Student: What makes this site hard for a small protein to hold? The target is a defective in cullin neddylation protein from Umbelopsis, perhaps one domain of it, and the starting binder is a 71-residue minibinder.
Target sequence: MGYFTKDEWMDGMRNLNVTNNEDLKAKIFDMEESLQDERQFKDFYSFVFPFAKTKTQKSMDVEVALALWEIVLKDRYAHVPLFIDFIRKQEPIKVVNKDQWTSFLDFCKVISVDLSNFDPLSSWPVLFDEYVEWRRDNGL
Starting binder sequence: NRRKRRMLAFFARQFKKFFPRLIERFKEIVEEEAEEGGGEEAREELARLLKLVLKLGYVLQKEYAKAIENQ

Predicted complex (target, then binder):
Amino acid sequence: MGYFTKDEWMDGMRNLNVTNNEDLKAKIFDMEESLQDERQFKDFYSFVFPFAKTKTQKSMDVEVALALWEIVLKDRYAHVPLFIDFIRKQEPIKVVNKDQWTSFLDFCKVISVDLSNFDPLSSWPVLFDEYVEWRRDNGL
Amino acid sequence: NRRKRRMLAFFARQFKKFFPRLIERFKEIVEEEAEEGGGEEAREELARLLKLVLKLGYVLQKEYAKAIENQ
């Protein structure tokens, strides 16, 4: 449960001088402002995948991906809770690959939550076709 | 600035080592919430911490890229 001690955290922070509240506040503020830009947000979202996946694996465990989608995207796109629900109920995958991860943000931006503009002939990952079908089959 | 780059790389490795433990704790809280109810405050607090860790990791990566660019 506590693999890192408080002291290990503080030592790392002191080495980078991130305990300087003024400098830390300024960098966080600048970053949060920049994330309002869609290009910067996509860059941040893309950073999360290699950061969170197992170093030796190409893919992220699905349970980790579900947690991160909730943390990073849930408040931005109505698709997110529905997609998480789909994965939990249908269990279509055990891992999320990089293409699925990066394409999901694009899907959320482009496809309306009512699915009215979804084209099954588009080049989305097959997982997203399955999500759309599941929603339509269940009146969601 | 080689010293800054080495320090940033070291700190980034520590975040990658620490982050899986935080995610496992988050998943535990979500499961406890589903089984017993309650715990939403703890989940939201840990979510805020995880967002902060991700944002700090992202900032550190961008500062490392800047340090390489300016050498």

Tutor: The site mixes two chemistries. Much of it is lined with phenylalanine, leucine, isoleucine, valine and methionine, which favor burial against other nonpolar groups. Among them sit acidic and basic residues, which pay a price when they are covered without a polar or charged partner. A binder has to bury the greasy surface and still answer the charges. This one tries with two helices, called helix 1 and helix 2 in chain order. All structures and binding outcomes here are computed from modeled complexes, not measured.

Student: Take the candidate F11W/Q14R/Y58F, with two substitutions in helix 1 and one in helix 2. How does it compare with the starting design?

Tutor: Predicted binding is essentially unchanged, so the starting design remains the running best. Phe11 packs against the target's Gly12, Met13 and Leu16, while Trp11 meets Phe4 and Gly12. Arg14 packs on the target's Phe4, where Gln14 has no steady contact. Phe58 keeps Tyr58's packing against the target's Met31, Asp43, Phe44 and Phe47 but loses the hydrogen bond to Asp43. The retained aromatic ring may explain the tolerance at 58, though three changes together cannot settle it.

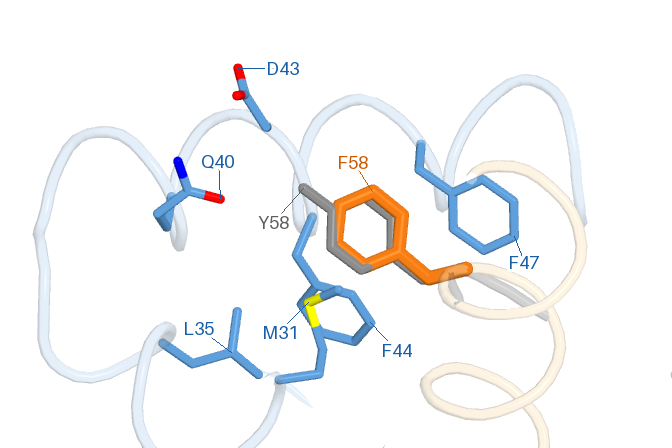
Close-up of Y58F, with the old side chain gray, the new one orange and the target's Met31, Asp43, Phe44 and Phe47 among the residues in blue. Throughout, dashed lines are the polar contacts of just the one model drawn; the text counts only contacts that most of the models share.

Student: What does K51L do by itself, in helix 2?

Tutor: This candidate is predicted to bind more tightly and becomes the running best. Lys51 packs on the target's Ile71; Leu51 packs on both Ile71 and Phe44. A nonpolar side chain probably suits these two nonpolar neighbors better than a charged one. The gain comes even though the binder's Lys62 loses its salt bridge with the target's Asp43 in the model.

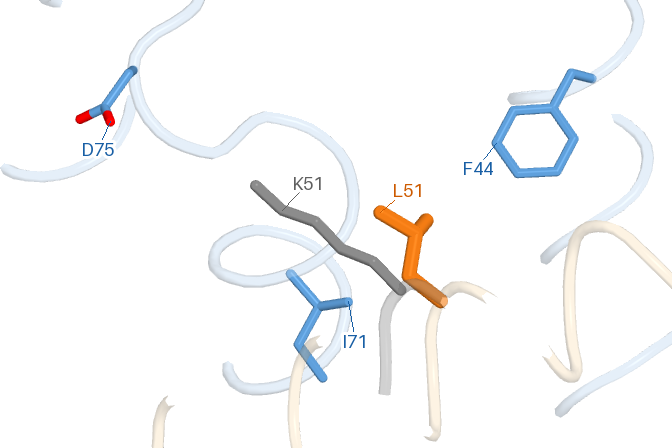
Close-up of K51L beside the target's Phe44 and Ile71.

Student: Next is F26N/E45Y/E63A, built on the Leu51 design. Position 26 is in helix 1, the other two in helix 2.

Tutor: It is predicted to bind much more weakly, so the running best stands. There, Phe26 packs on the target's Ala67 and Ile71, Glu63 forms a salt bridge with the target's Lys27, and Glu45 only grazes Lys6. The candidate's model never settles into a trustworthy arrangement, so its new contacts cannot be read. Placing polar Asn26 against a nonpolar patch is a plausible contributor, but the three substitutions are not separated.

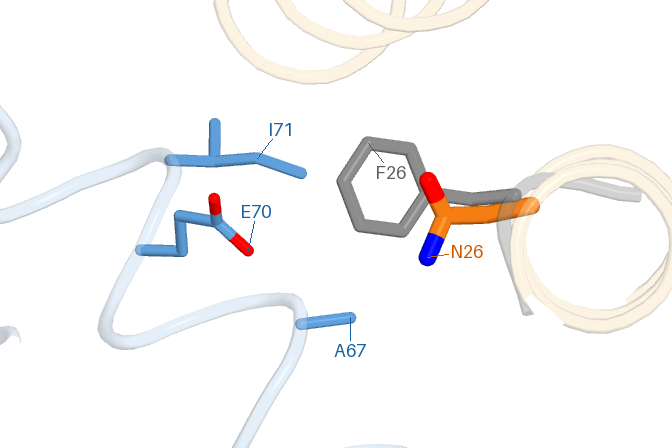
Close-up of F26N near the target's Ala67, Glu70 and Ile71.

Student: And F19L alone, in helix 1?

Tutor: Predicted binding is about the same, and the substitution is not carried forward. Phe19 and Leu19 both pack on the target's Phe51 and Ala52. Leucine is also large and nonpolar, which probably explains why it is tolerated. The salt bridge between the binder's Lys62 and the target's Asp43 reappears, without a visible benefit.

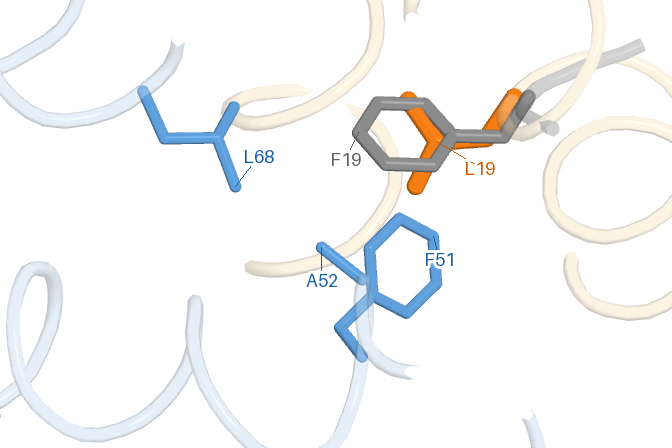
Close-up of F19L with the target's Phe51, Ala52 and Leu68.

Student: Consider R6K/F18V/V53A: positions 6 and 18 in helix 1, position 53 in helix 2.

Tutor: Predicted binding is reduced, and the running best stays. Phe18 packs on the target's Phe4 and Trp9, and Val53 also packs on Trp9; Val18 and Ala53 have no steady contact with the target. Position 6 touches nothing steadily before or after. The smaller side chains likely leave those target aromatics less covered, but the shares of F18V and V53A remain unknown.

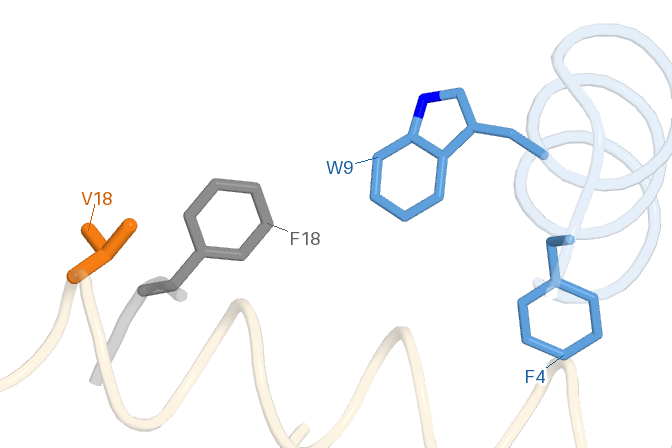
Close-up of F18V near the target's Phe4 and Trp9.

Student: How about M7Q/F19A/R21K, all in helix 1?

Tutor: This one is predicted to bind more weakly and is set aside. Phe19 packs on the target's Phe51 and Ala52, whereas Ala19 hardly reaches Phe51. Lys21 keeps Arg21's packing on the target's Phe4, and position 7 has no steady contact either way. A new salt bridge from the binder's Lys27 to the target's Asp61 does not make up the difference. Lost nonpolar bulk at 19 is a likely contributor, in keeping with the tolerated Leu19.

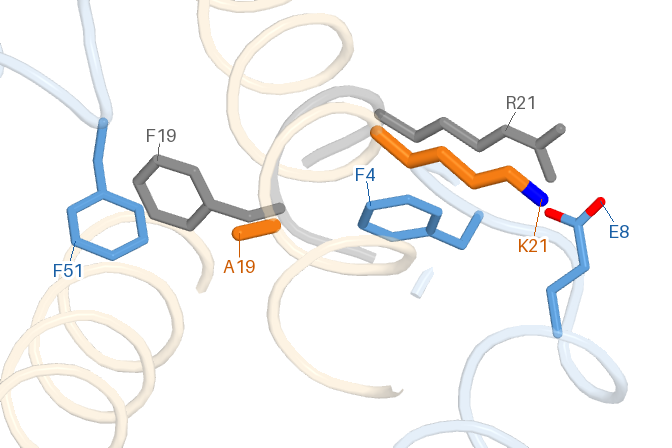
Close-up of R21K and F19A, the old binder laid onto the new pose, with the target's Phe4, Glu8 and Phe51.

Student: Now P20K/L51Y/G57A/Q61H, with position 20 in helix 1 and the rest in helix 2.

Tutor: Predicted binding is improved, and all four substitutions enter the running best. Tyr51 keeps Leu51's contacts with the target's Phe44 and Ile71 and adds Val72. Ala57 packs on the target's Phe47 and Phe51, which Gly57 only brushes. His61 still packs on Phe47, as Gln61 does, and position 20 has no steady contact. The binder also shifts on the target, bringing Phe11 to Phe4 and Trp9. Extra nonpolar cover may help, but no single substitution can claim the gain.

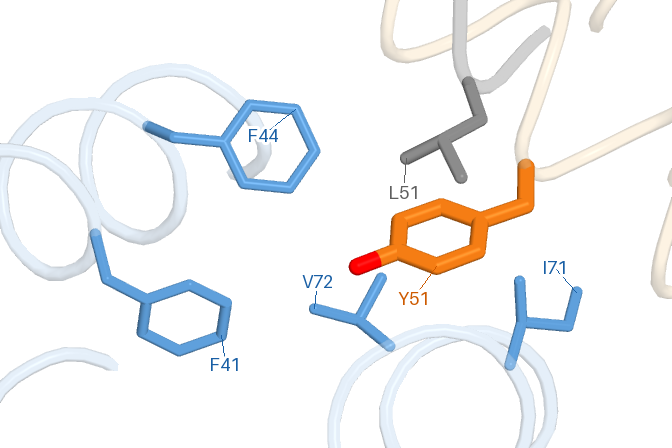
Close-up of L51Y with the target's Phe41, Phe44, Ile71 and Val72.

Student: From there, what of A12L/L22E/V59M? Positions 12 and 22 are in helix 1, and 59 is in helix 2.

Tutor: The candidate is predicted to bind more tightly, so it becomes the running best with all three substitutions. Met59 packs on the target's Lys27 and Met31, where Val59 reaches only Met31. Glu22 packs on the target's Tyr3, while Leu12 just grazes Phe51; their predecessors have no steady contacts. Phe11 gives up Phe4 and Trp9. The longer methionine may contribute by covering more of the target, but the improvement belongs to the set.

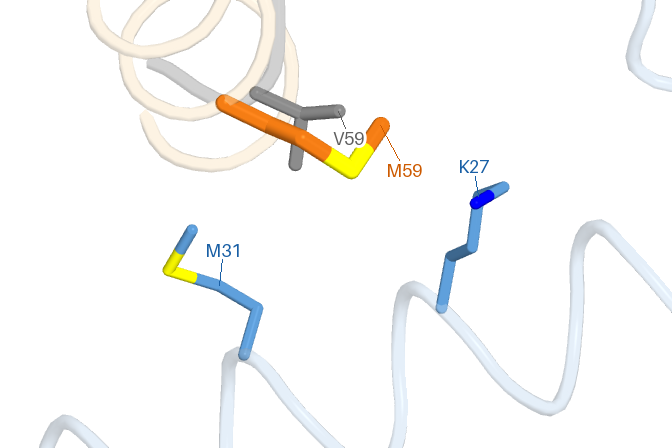
Close-up of V59M beside the target's Lys27 and Met31.

Student: Y58F returns in Y58F/L60S/K62W, all in helix 2. What happens?

Tutor: It is predicted to bind much more weakly, and nothing is kept. In the running best, Tyr58 packs on the target's Met31, Asp43, Phe44 and Phe47 and hydrogen-bonds to Asp43. Leu60 barely meets the target's Leu16, and Lys62 hydrogen-bonds to Gln40. The candidate gives no reliable pose, so contacts cannot explain the size of the drop. Since Y58F also appears in a candidate with unchanged predicted binding, suspicion falls more on L60S, K62W or the combination.

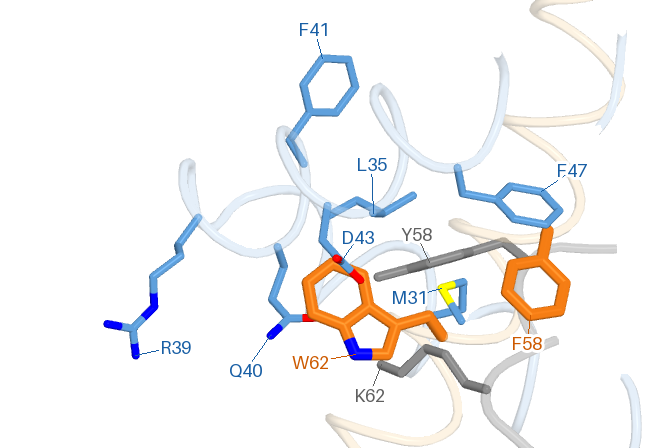
Close-up of Y58F and K62W, the variant laid onto the earlier design's pose, with the target's Met31, Gln40, Asp43 and Phe47 among the residues drawn.

Student: Try L12K/K27I/R43K/A57G, with 12 and 27 in helix 1 and 43 and 57 in helix 2.

Tutor: Predicted binding is reduced, so the running best is unchanged. Ile27 packs on the target's Glu63 and Val64, one residue more than Lys27, and Lys43 keeps Arg43's salt bridge with the target's Glu70. Lys12 only grazes Phe47 and Phe51. Gly57 also merely grazes those two phenylalanines, on which Ala57 packs. Losing that small nonpolar contact may contribute, but the four effects are mixed.

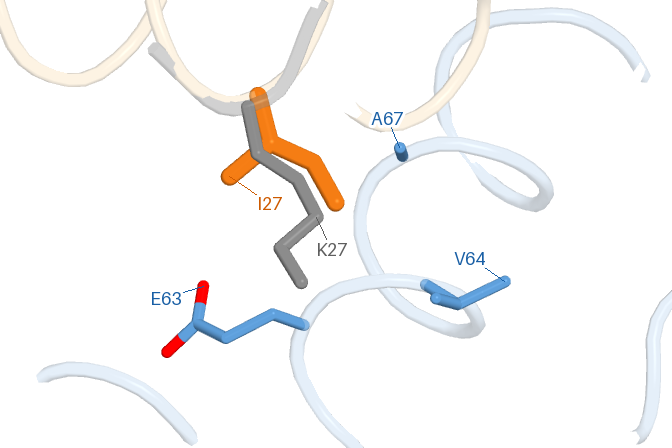
Close-up of K27I with the target's Glu63, Val64 and Ala67.

Student: What if position 58 in helix 2 becomes acidic, with Y58E alone?

Tutor: This candidate is predicted to bind more weakly, and Tyr58 stays. Glu58 still packs on the target's Phe44 and Phe47 but loses Met31 and Asp43, including the hydrogen bond to Asp43. A negative side chain is probably a poor replacement for an aromatic one beside nonpolar residues and an acid. Nearby, the binder's Lys55 also loses its salt bridge with the target's Glu32.

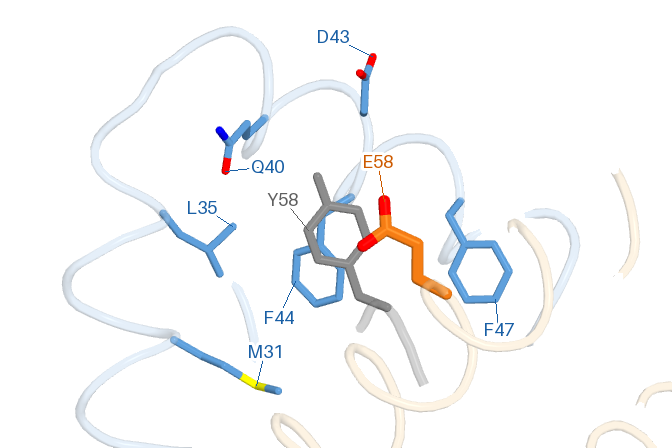
Close-up of Y58E near the target's Met31, Asp43, Phe44 and Phe47, among others.

Student: Then K27I/E31R/K55M: 27 and 31 in helix 1, 55 in helix 2.

Tutor: Predicted binding is improved, and the three substitutions join the running best. Lys55 packs on the target's Glu32, Leu35 and Phe44 and pairs with Glu32; Met55 gives up that salt bridge but adds packing on Met31. Ile27 again packs on the target's Glu63 and Val64, while position 31 has no steady contact. Better nonpolar cover may outweigh the lost charge pair, though K27I also appears in a weaker candidate, and nothing here isolates K55M.

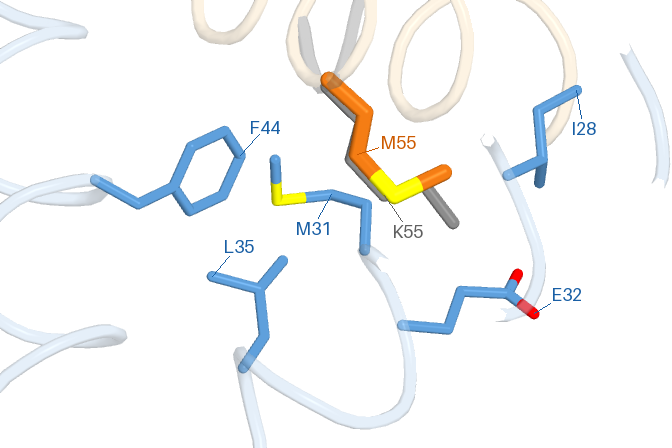
Close-up of K55M with the target's Ile28, Met31, Glu32, Leu35 and Phe44.

Student: On that design, what about F10L/F15L/K20F/R43F? Only position 43 is in helix 2.

Tutor: It is predicted to bind more weakly, and the running best holds. Phe43 packs on the target's Glu70 but cannot form Arg43's salt bridge with it. Leu15 keeps Phe15's packing on the target's Phe4, and Leu10 loses a faint touch on Glu8. Phe20 packs on Ala52 and Lys53, which Lys20 only skims. The unanswered charge on Glu70 is one likely cost, not a proven cause.

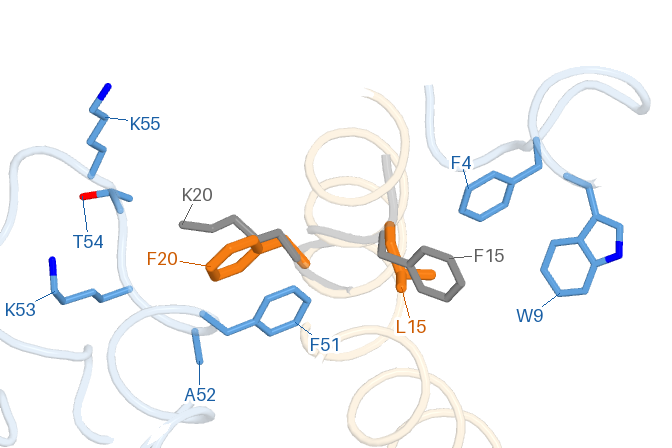
Close-up of K20F and F15L, with the target's Phe4, Ala52 and Lys53 among the residues drawn.

Student: And L8M/F18A/R43K, with the first two in helix 1 and the third in helix 2?

Tutor: Predicted binding is reduced, so none of these is retained. Leu8 packs on the target's Asn15, which Met8 scarcely meets. Phe18 packs on the target's Tyr3; Ala18 packs on Phe4 instead. Lys43 preserves the salt bridge with Glu70, so losing that pair cannot be the explanation. The smaller side chain at 18 is a reasonable suspect, as with F18V, but again it does not act alone.

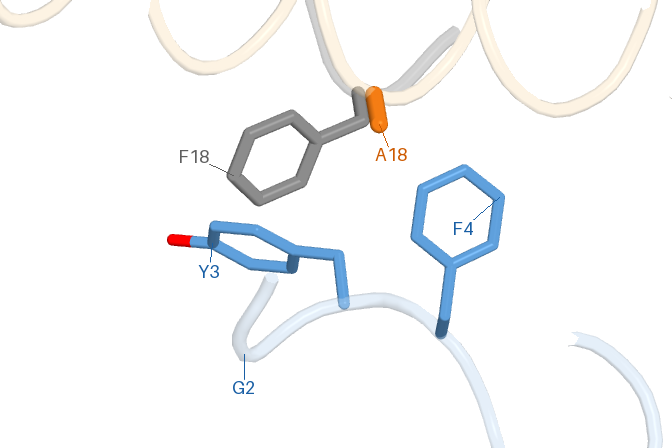
Close-up of F18A near the target's Gly2, Tyr3 and Phe4.

Student: Can Y58F be judged by itself, on this running best?

Tutor: Yes: predicted binding is about the same, and Tyr58 is kept. Phe58 packs on the same target residues, Met31, Asp43, Phe44 and Phe47, and loses only the hydrogen bond to Asp43. The aromatic ring therefore seems to matter more than the hydroxyl, which also fits the weaker prediction for Glu58.

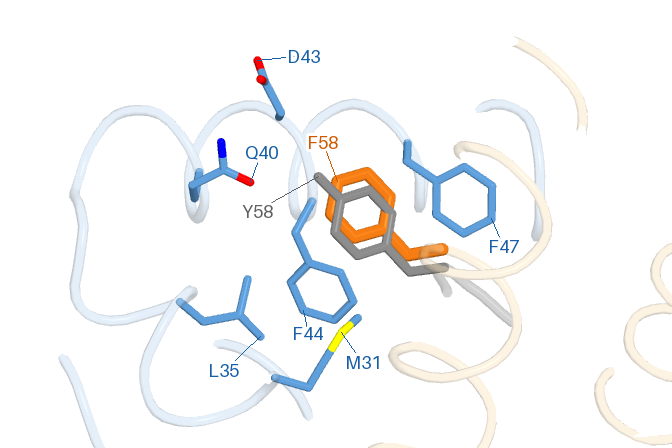
Close-up of Y58F in the later design, with the target's Met31, Asp43, Phe44 and Phe47 among the residues drawn.

Student: What about K16S/F19V/A47V, with 16 and 19 in helix 1 and 47 in helix 2?

Tutor: The candidate is predicted to bind more weakly, and the running best stays. Phe19 packs on the target's Phe51, Ala52 and Leu68, but Val19 keeps only Phe51. Ser16 still packs on Phe51 and adds a hydrogen bond to its backbone, and Val47 packs on Ile71, which Ala47 barely meets. These gains do not rescue the candidate; reduced bulk at 19 is a likely contributor.

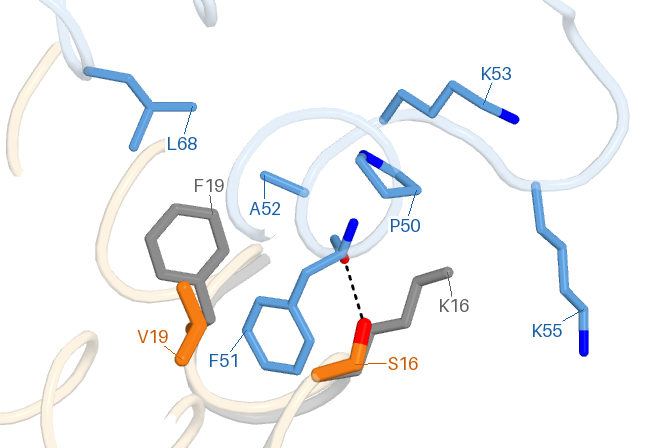
Close-up of K16S and F19V with the target's Phe51, Ala52 and Leu68 among the residues drawn.

Student: Which design is the overall best?

Tutor: It is the one that takes in K27I/E31R/K55M, on top of the earlier gains. It is predicted to bind much more tightly than the starting design.
Final binder sequence: NRRKRRMLAFFLRQFKKFFKREIERFIEIVREEAEEGGGEEAREELARLLYLVLMLAYMLHKEYAKAIENQ

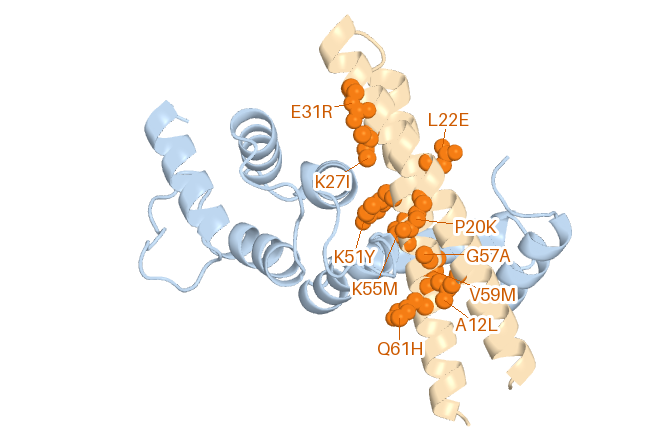
The whole final complex, with the target pale blue, the binder pale orange and the side chains that differ from the start shown as orange spheres.

Student: So what does this target want from a binder?

Tutor: The predictions favor a nonpolar face on helix 2. Position 51 has the clearest evidence: leucine in place of lysine helps by itself, and tyrosine also works within an improved set. Position 58 wants an aromatic ring beside the target's Met31, Phe44 and Phe47; tyrosine and phenylalanine are nearly equivalent, and glutamate is disfavored. Met55, Ala57 and Met59 add nonpolar contact, but each arrives with other substitutions, so their separate value is uncertain.

On helix 1, position 19 favors a large nonpolar side chain against the target's Phe51. Leucine matches phenylalanine, while alanine and valine appear only in weaker candidates. Phe18 and Phe26 also look worth keeping, although their replacements were never tested alone. Ile27 stays unsettled, since it appears in both a weaker and a stronger candidate.

For charge, a basic residue at 43 can pair with the target's Glu70. Arginine is the safer choice because the lysine candidates are weaker, but their other substitutions cloud the comparison. What the predictions advise against is an acid at 58, near the target's Asp43, and, more tentatively, small side chains at 18 or 19 and a polar one at 26. L60S and K62W also call for caution, as they appear together in a candidate with much weaker predicted binding.